# Minibinder mutations at a helical site on COG4129

The target was the putative membrane protein COG4129 from Peptostreptococcaceae, possibly a single domain of it. Its site was mostly helical and combined acidic, hydrophobic and aromatic side chains. All structures and binding effects described here were computed, and none was measured.

Target sequence: SNAPTNIHKIHEVQKKLQEEVSIVLIDIADIIVNPKKENGYSRDLYTLNSLIDSSISETYDNINNTLLSDTRFFLEHMDIIKSQRDILENLYSYVSQLNSTPPQAHILSAFIHKIGYTEFEAETGNLLLEELKRLMISMKNQPLPVDRTEFENRAILFLCLTELKQFLVNRKHAQML

Starting binder, 63 residues: MTIDELKEAYGPHAVRLLFRKAKRDLPDEIPGVAEADEWDDLDEDDQEEVLEKHFERLDVVES

Folding the sequences together gives this model.
């Protein structure tokens, strides 16, 4: 029977997908603080999309040799991965609109970098969500913006934090599958 | 940041991820990266250069 081998392969693919998501996330963190430097975002997003497509295609090619529960498990995880990819695209769009690199942008970049490199487990996921909560509160408690540029950058940074909240919630959900 | 600090802060998978990103980002800048198959294939000087290039921005802002 191929059942134990198939679940082992499924877990290997899922780990590889999460690592590709993390690589794209780290690329975005780099853009925030080095917006004019050459960056691997487009290359790595293409790699992620290619891996998503090939993994789904292989799952359907092997459907007759794979337990239905394992196929359902894999496809549910793939839906979460696609949601994270969409969040990455939103983050990229937002960070590309930043007009400057204020201290808050450095803090956001460092936090995204931490998310990317942290092996995601229940305890670390909760710590990251608590840190995110503190960053959102800190953002809300800042003095009023002094001009339109500061207002726009602050709004962009807050939108990034809301996208990161959903990213972390999705990663936590993937662990519960 | 040192490699031991990275492992302690983020876990051993962070080293694998750092190497994969370095392999994509730095093979022309650090020839030893182009030839390596895993992190441990890099000599100490190349390992340190990867860490400097990858984490230099963290020295500007503390969380």
């Amino acid at each position: 029977s191929n059942a134990p081998t198939n679940i082992h392969k499924i877990h290997e693919v899922q780990k590889k997908l999460q690592e590709e998501v993390s690589i794209v996330l780290i690329d975005i963190a780099d853009i925030i603080v080095n917006p004019k430097k050459e960056n691997g975002y487009s290359r790595d997003l293409y790699t992620l999309n290619s891996l998503i497509d090939s993994s789904i295609s292989e799952t359907y090619d092997n459907i007759n040799n794979t337990l239905l529960s394992d196929t359902r498990f894999f496809l549910e995880h793939m839906d979460i991965i696609k949601s994270q990819r969409d969040i990455l695209e939103n983050l990229y769009s937002y960070v590309s609109q930043l007009n400057s690199t204020p201290p808050q942008a450095h803090i956001l970049s460092a936090f995204i970098h931490k998310i990317g490199y942290t092996e995601f487990e229940a305890e670390t996921g909760n710590l990251l969500l608590e840190e995110l909560k503190r960053l959102m509160i800190s953002m809300k408690n800042q003095p009023l913006p002094v001009d339109r540029t500061e207002f726009e950058n602050r709004a962009i940074l807050f939108l990034c934090l809301t996208e990161l909240k959903q990213f972390l919630v999705n990663r936590k959900h993937a662990q519960m599958l | 940041m040192t490699i031991d600090e990275l492992k302690e802060a983020y876990g051993p998978h962070a080293v694998r991820l750092l190497f994969r990103k370095a392999k994509r980002d730095l093979p022309d800048e650090i020839p030893g990266v182009a030839e390596a198959d895993e992190w441990d294939d890099l000599d100490e000087d190349d390992q340190e250069e990867v860490l400097e290039k990858h984490f230099e921005r963290l020295d500007v802002v503390e969380s």

Binder helix 2 lay along target E19, E20, I23, I26, D27 and D30, reaching R43 and D44 at one end and E119 at the other. Binder helix 4 lay near target H113 and Y117. This design was the first lead.

## Helix 2 and the acidic face

In trial 1, R16Q + K21Q + D25G + R57M was computed to be strongly unfavorable. No reliable pose emerged. The original side chains had formed salt bridges with target E19, D27, D30 and R43, so neutralizing them together probably removed too much electrostatic attraction.

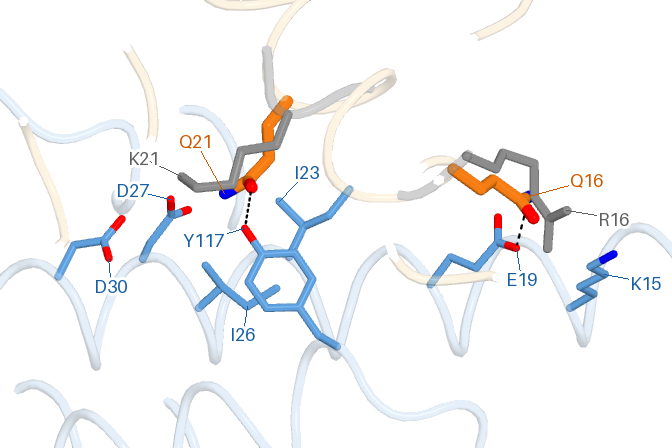
K21Q and R16Q near target E19, D27 and D30, with old side chains gray, new ones orange and target residues blue. Each close-up shows one of several predicted models, with close polar atoms joined by dashes; some don't hold up in repeat predictions, and the text doesn't count them.

Trial 2, P12I + A14W + F55L, came out far behind in the prediction. Binder A14 had rested against target Y117, and F55 against target H113. Tryptophan may have crowded a space suited to alanine, but the mutant could not be placed confidently enough to tell.

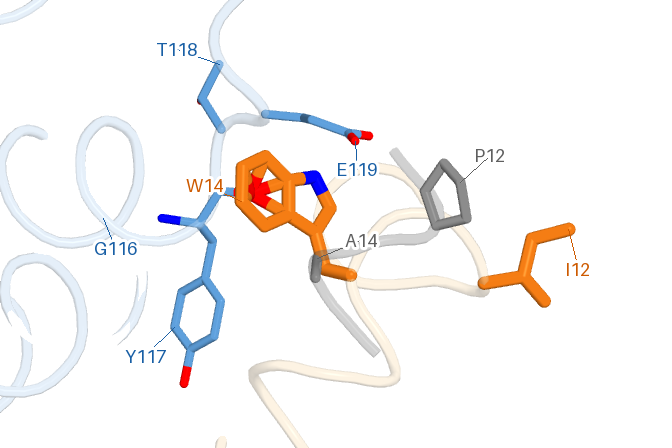
A14W and P12I beside target G116 through E119.

H13R + R24Y + D25L + R57F, in trial 3, was computed to be highly unfavorable. Its pose was also uncertain. The substitutions removed charges that had paired with target E20, D44, R43 and D30, plausibly a greater loss than hydrophobic packing could repay.

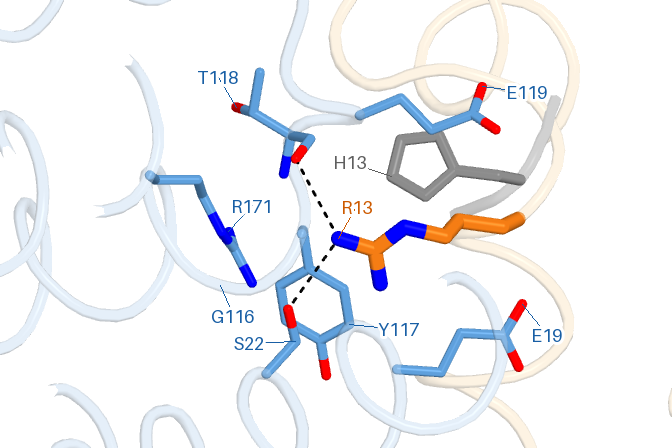
H13R near target E19, Y117 and E119.

Trial 4, H13Y + K21R + E38D, came out ahead in the prediction and became the current lead. Histidine had touched only target E119, whereas tyrosine also packed against E19, Y117 and T118 and hydrogen-bonded to S22. Binder R21 kept lysine's salt bridges to target D27 and D30, adding contact with I23 and a hydrogen bond to Y117. Either larger side chain could have contributed, while binder D38 stayed clear of the interface.

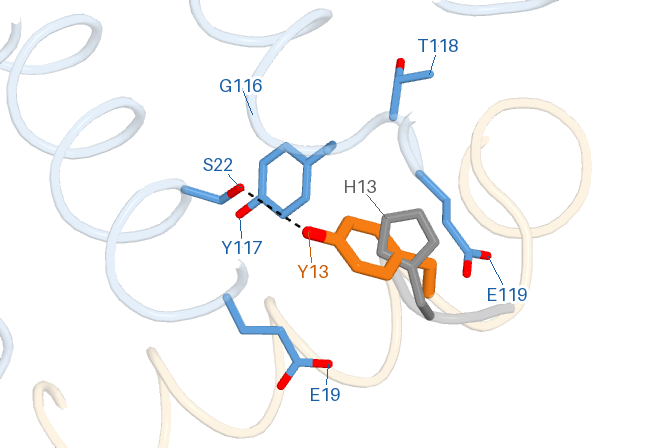
H13Y among target E19, S22, Y117, T118 and E119.

## Helix 4 and its neighbors on helix 2

For R16A + F55W + V61E, trial 5, the prediction was essentially unchanged, and the lead was retained. The binder lost its position 16 salt bridge to target E19 and its position 61 contact with target H106. Tryptophan still touched target H113 but no longer Y117. These contacts appeared dispensable, unless new packing of binder L18 on target Y117 compensated.

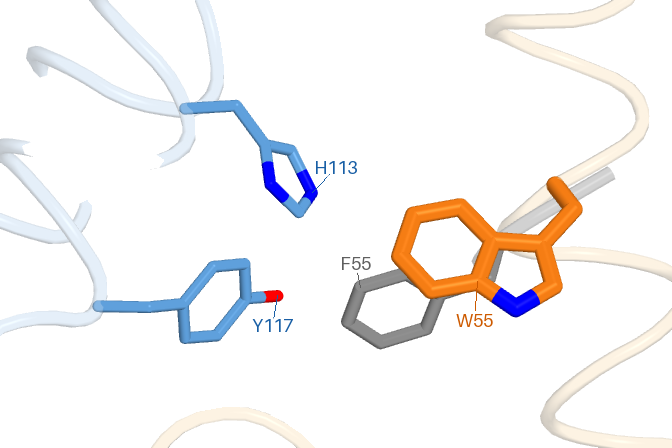
F55W beside target H113 and Y117.

In trial 6, Y13H + E49Y + F55E fell far behind in the prediction. Histidine exchanged the hydrogen bond to target S22 for one to the G116 backbone and lost T118. Binder E55 gave up packing on target H113 and Y117, and position 49 made no lasting contact either way. Poorer coverage of the target loop was a possible cause.

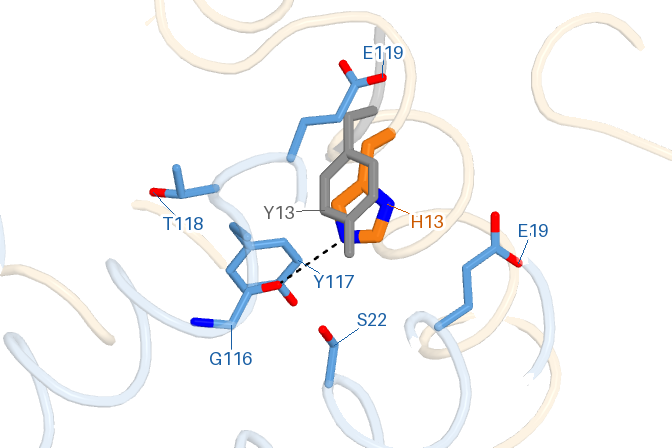
Y13H near target S22, G116, T118 and E119.

R21Y + R24K + R57E was computed to be very unfavorable in trial 7. The model found no dependable pose. Binder R21 and R57 had both paired with target D30, so removing one charge and reversing the other probably suited this acidic surface poorly. Lysine at 24 kept its charge but lacked arginine's broad hydrogen-bonding head.

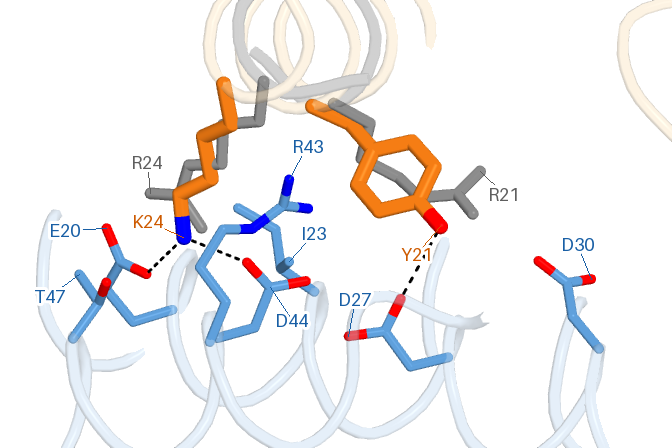
R24K and R21Y near target E20, D27, D30 and D44.

Trial 8, L17V + L18A + R57F + V61L, was computed to be favorable and replaced the current lead. Helix 4 changed partners: binder position 57 left target D30, N34 and K37 to pack on A110, H113, K114 and Y117, while position 61 moved from target H106 to A110 and K114. Binder V17 kept target E19 and Y117 but lost I23, and A18 only grazed Y117. The new hydrophobic packing may have helped, although R57F had also been part of the unfavorable trial 3.

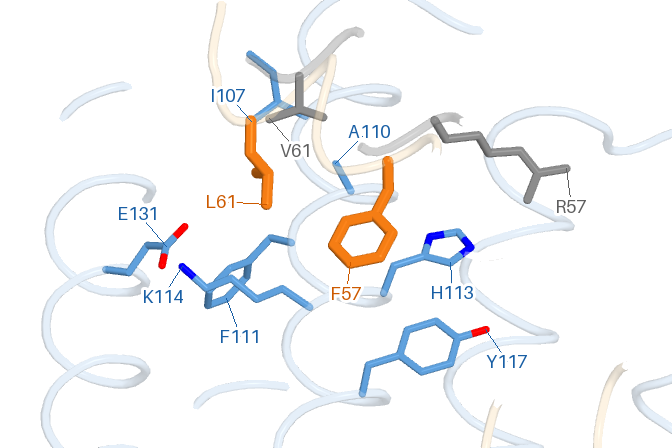
R57F and V61L near target A110, H113, K114 and Y117, with the old binder superimposed on the new pose.

## The rim around target Y117

Y13E + R21K + F55L + L61V came out far behind in the prediction for trial 9. Glutamate retained only target E119, a likely repulsive neighbor. Lysine kept salt bridges but lost target I23 and Y117, and binder positions 55, 57 and 61 all shed packing.

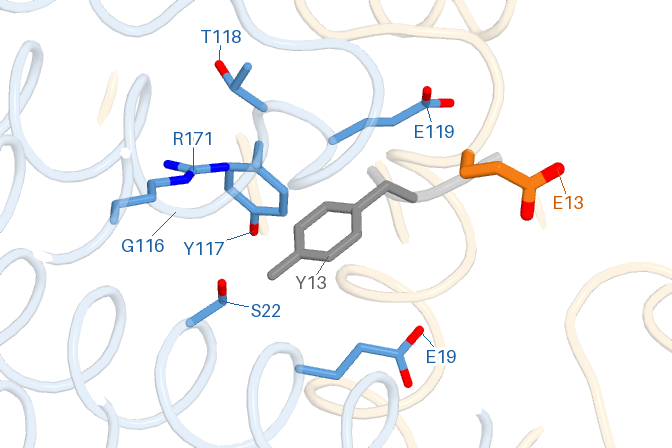
Y13E near target E19, S22 and E119.

Trial 10, Y13R + R20Y + R21F + L61F, was computed to be strongly unfavorable. Binder R13 paired with target E119 but approached R171 and abandoned Y117. The rings at 20 and 21 packed on target I23 while forfeiting salt bridges to E19, E20 and D30, and binder F61 scarcely reached target A110. Packing apparently could not replace charge along this face.

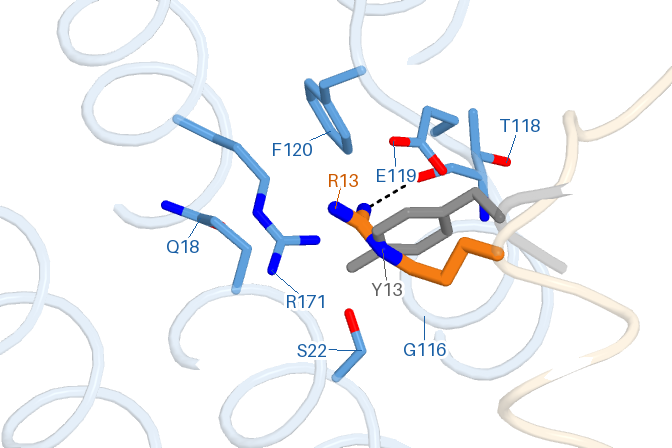
Y13R near target T118, E119 and R171.

With Y10F + V17M + D25R + V60L, trial 11, the design dropped far behind in the prediction. Methionine gained target S22 and I23, and binder R25 traded target R43 for D27 and D30. However, binder F10 and L60 made no stable contact, and Y13 lost its hydrogen bonds to target Q18 and S22. Methionine may have displaced the tyrosine by encroaching on S22.

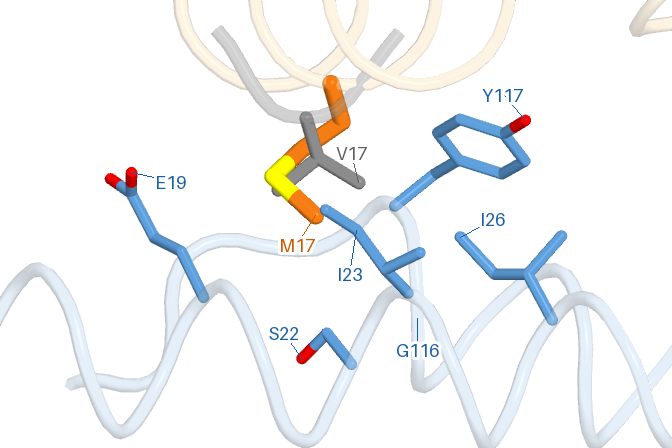
V17M near target E19, S22, I23 and Y117.

In trial 12, A9R + H54M + F55E came out ahead in the prediction and was carried forward as the current lead. None of the new side chains held a target contact, and positions 54 and 55 had previously touched target Y117. Elsewhere, binder R20 gained a hydrogen bond to the target K16 backbone, and R24 gained packing on target T47. The benefit seemed indirect and was not clearly explained by contacts. F55E was evidently tolerable here, despite its presence in trial 6.

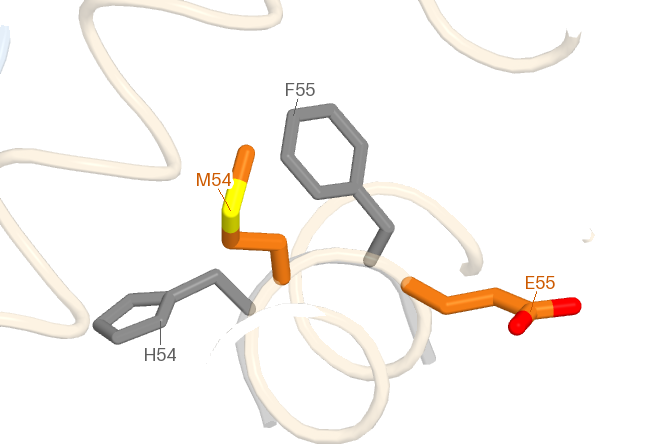
F55E and H54M, with the old binder superimposed on the new pose and no target residue close enough to draw.

## The length of helix 2

Y13M + R24E + L61I, trial 13, was computed to be highly unfavorable. Methionine lost target S22, Y117 and T118. Binder E24 paired with target R43 but surrendered the bridges to E20 and D44, acids that would likely repel it. Binder I61 kept target Y117 but not H113.

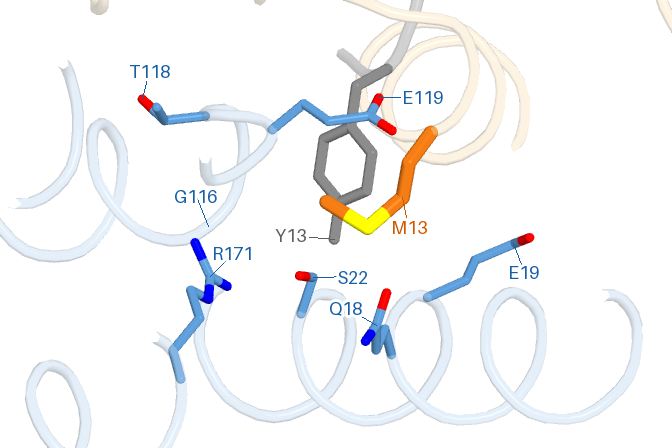
Y13M near target Q18, E19, S22 and E119.

Trial 14, Y10W + Y13R + V17F, came out far behind in the prediction. No convincing pose was obtained. Binder Y10 had made no stable contact, so likelier causes were removal of the ring at 13 or crowding where V17 had met target E19 and Y117.

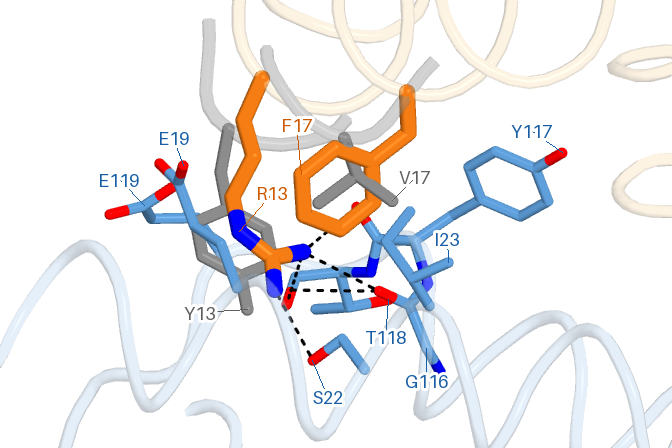
Y13R and V17F near target E19, S22, Y117 and E119.

In trial 15, Y13F + R24L + F57Y + L61M came out level in the prediction, leaving the lead in place. Phenylalanine lost tyrosine's hydrogen bonds but still packed on target Y117, T118 and E119, suggesting that the ring mattered more than the hydroxyl. Binder L24 replaced salt bridges with packing on target I23 and a backbone hydrogen bond to R43. Binder Y57 only brushed target Y117, while M61 packed against it and K114.

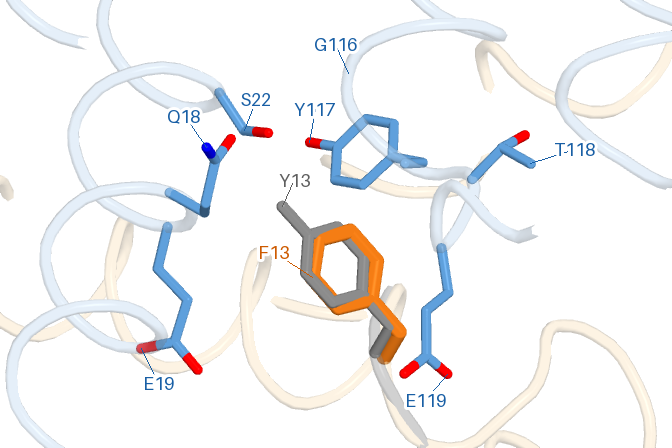
Y13F beside target S22, Y117, T118 and E119.

A18I + R20V + R21K + V60P was computed to be very unfavorable in trial 16. Valine lost the bridges to target E19 and E20, and lysine lost D30 and Y117 while approaching the like-charged R43. Binder I18 packed on target Y117, but V17 lost its contacts. Proline barely reached target H113 and may have disturbed helix 4.

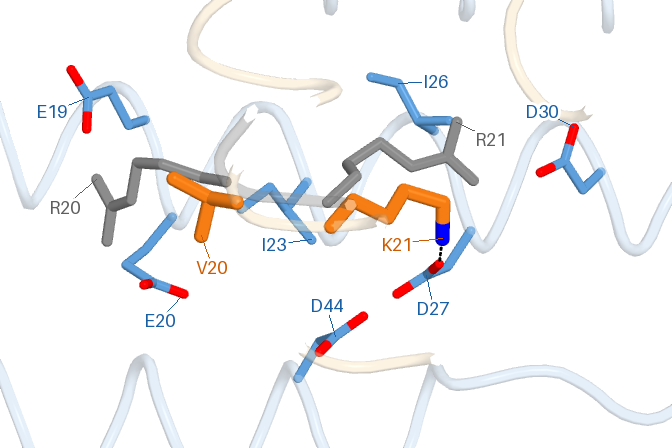
R21K and R20V near target E19, E20, D27 and D30.

## The interface as a whole

The best design combined the mutations from trials 4, 8 and 12. It came out far ahead of the start in the prediction, with a confidently modelled interface.

Final binder: MTIDELKERYGPYAVRVAFRRAKRDLPDEIPGVAEADDWDDLDEDDQEEVLEKMEEFLDVLES

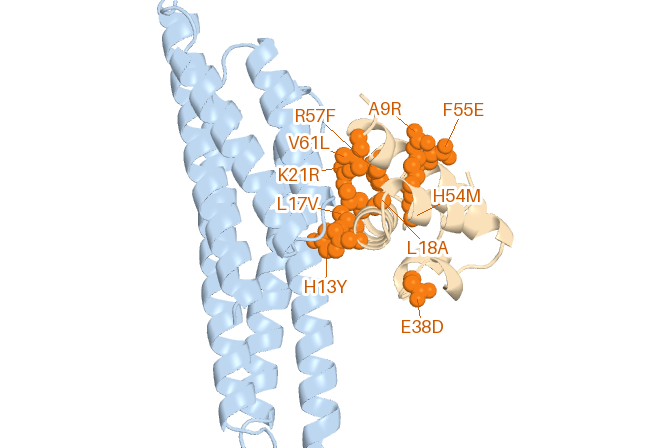
The final complex, with the target pale blue, the binder pale orange and side chains differing from the start as orange spheres.

Because mutations were tested in groups, individual preferences remained inferences. The predictions favored tyrosine or phenylalanine at binder position 13, against target Y117 through E119, with compact A14 and V17 beside it. They favored arginine at 20, for target E19 and E20, and at 21, for salt bridging to D30, packing on I23 and I26, and hydrogen bonding to Y117. Binder R24 and D25 complemented target E20, D44 and R43, although leucine at 24 and, earlier, alanine at 16 were tolerated. On helix 4, hydrophobic L58, V60 and L61 covered target H113 and Y117.

The predictions argued against charged or flexible replacements at binder position 13, bulky residues at 14 or 17, loss of arginine at 20 or 21, an acid at 24, and removal of several salt bridges at once.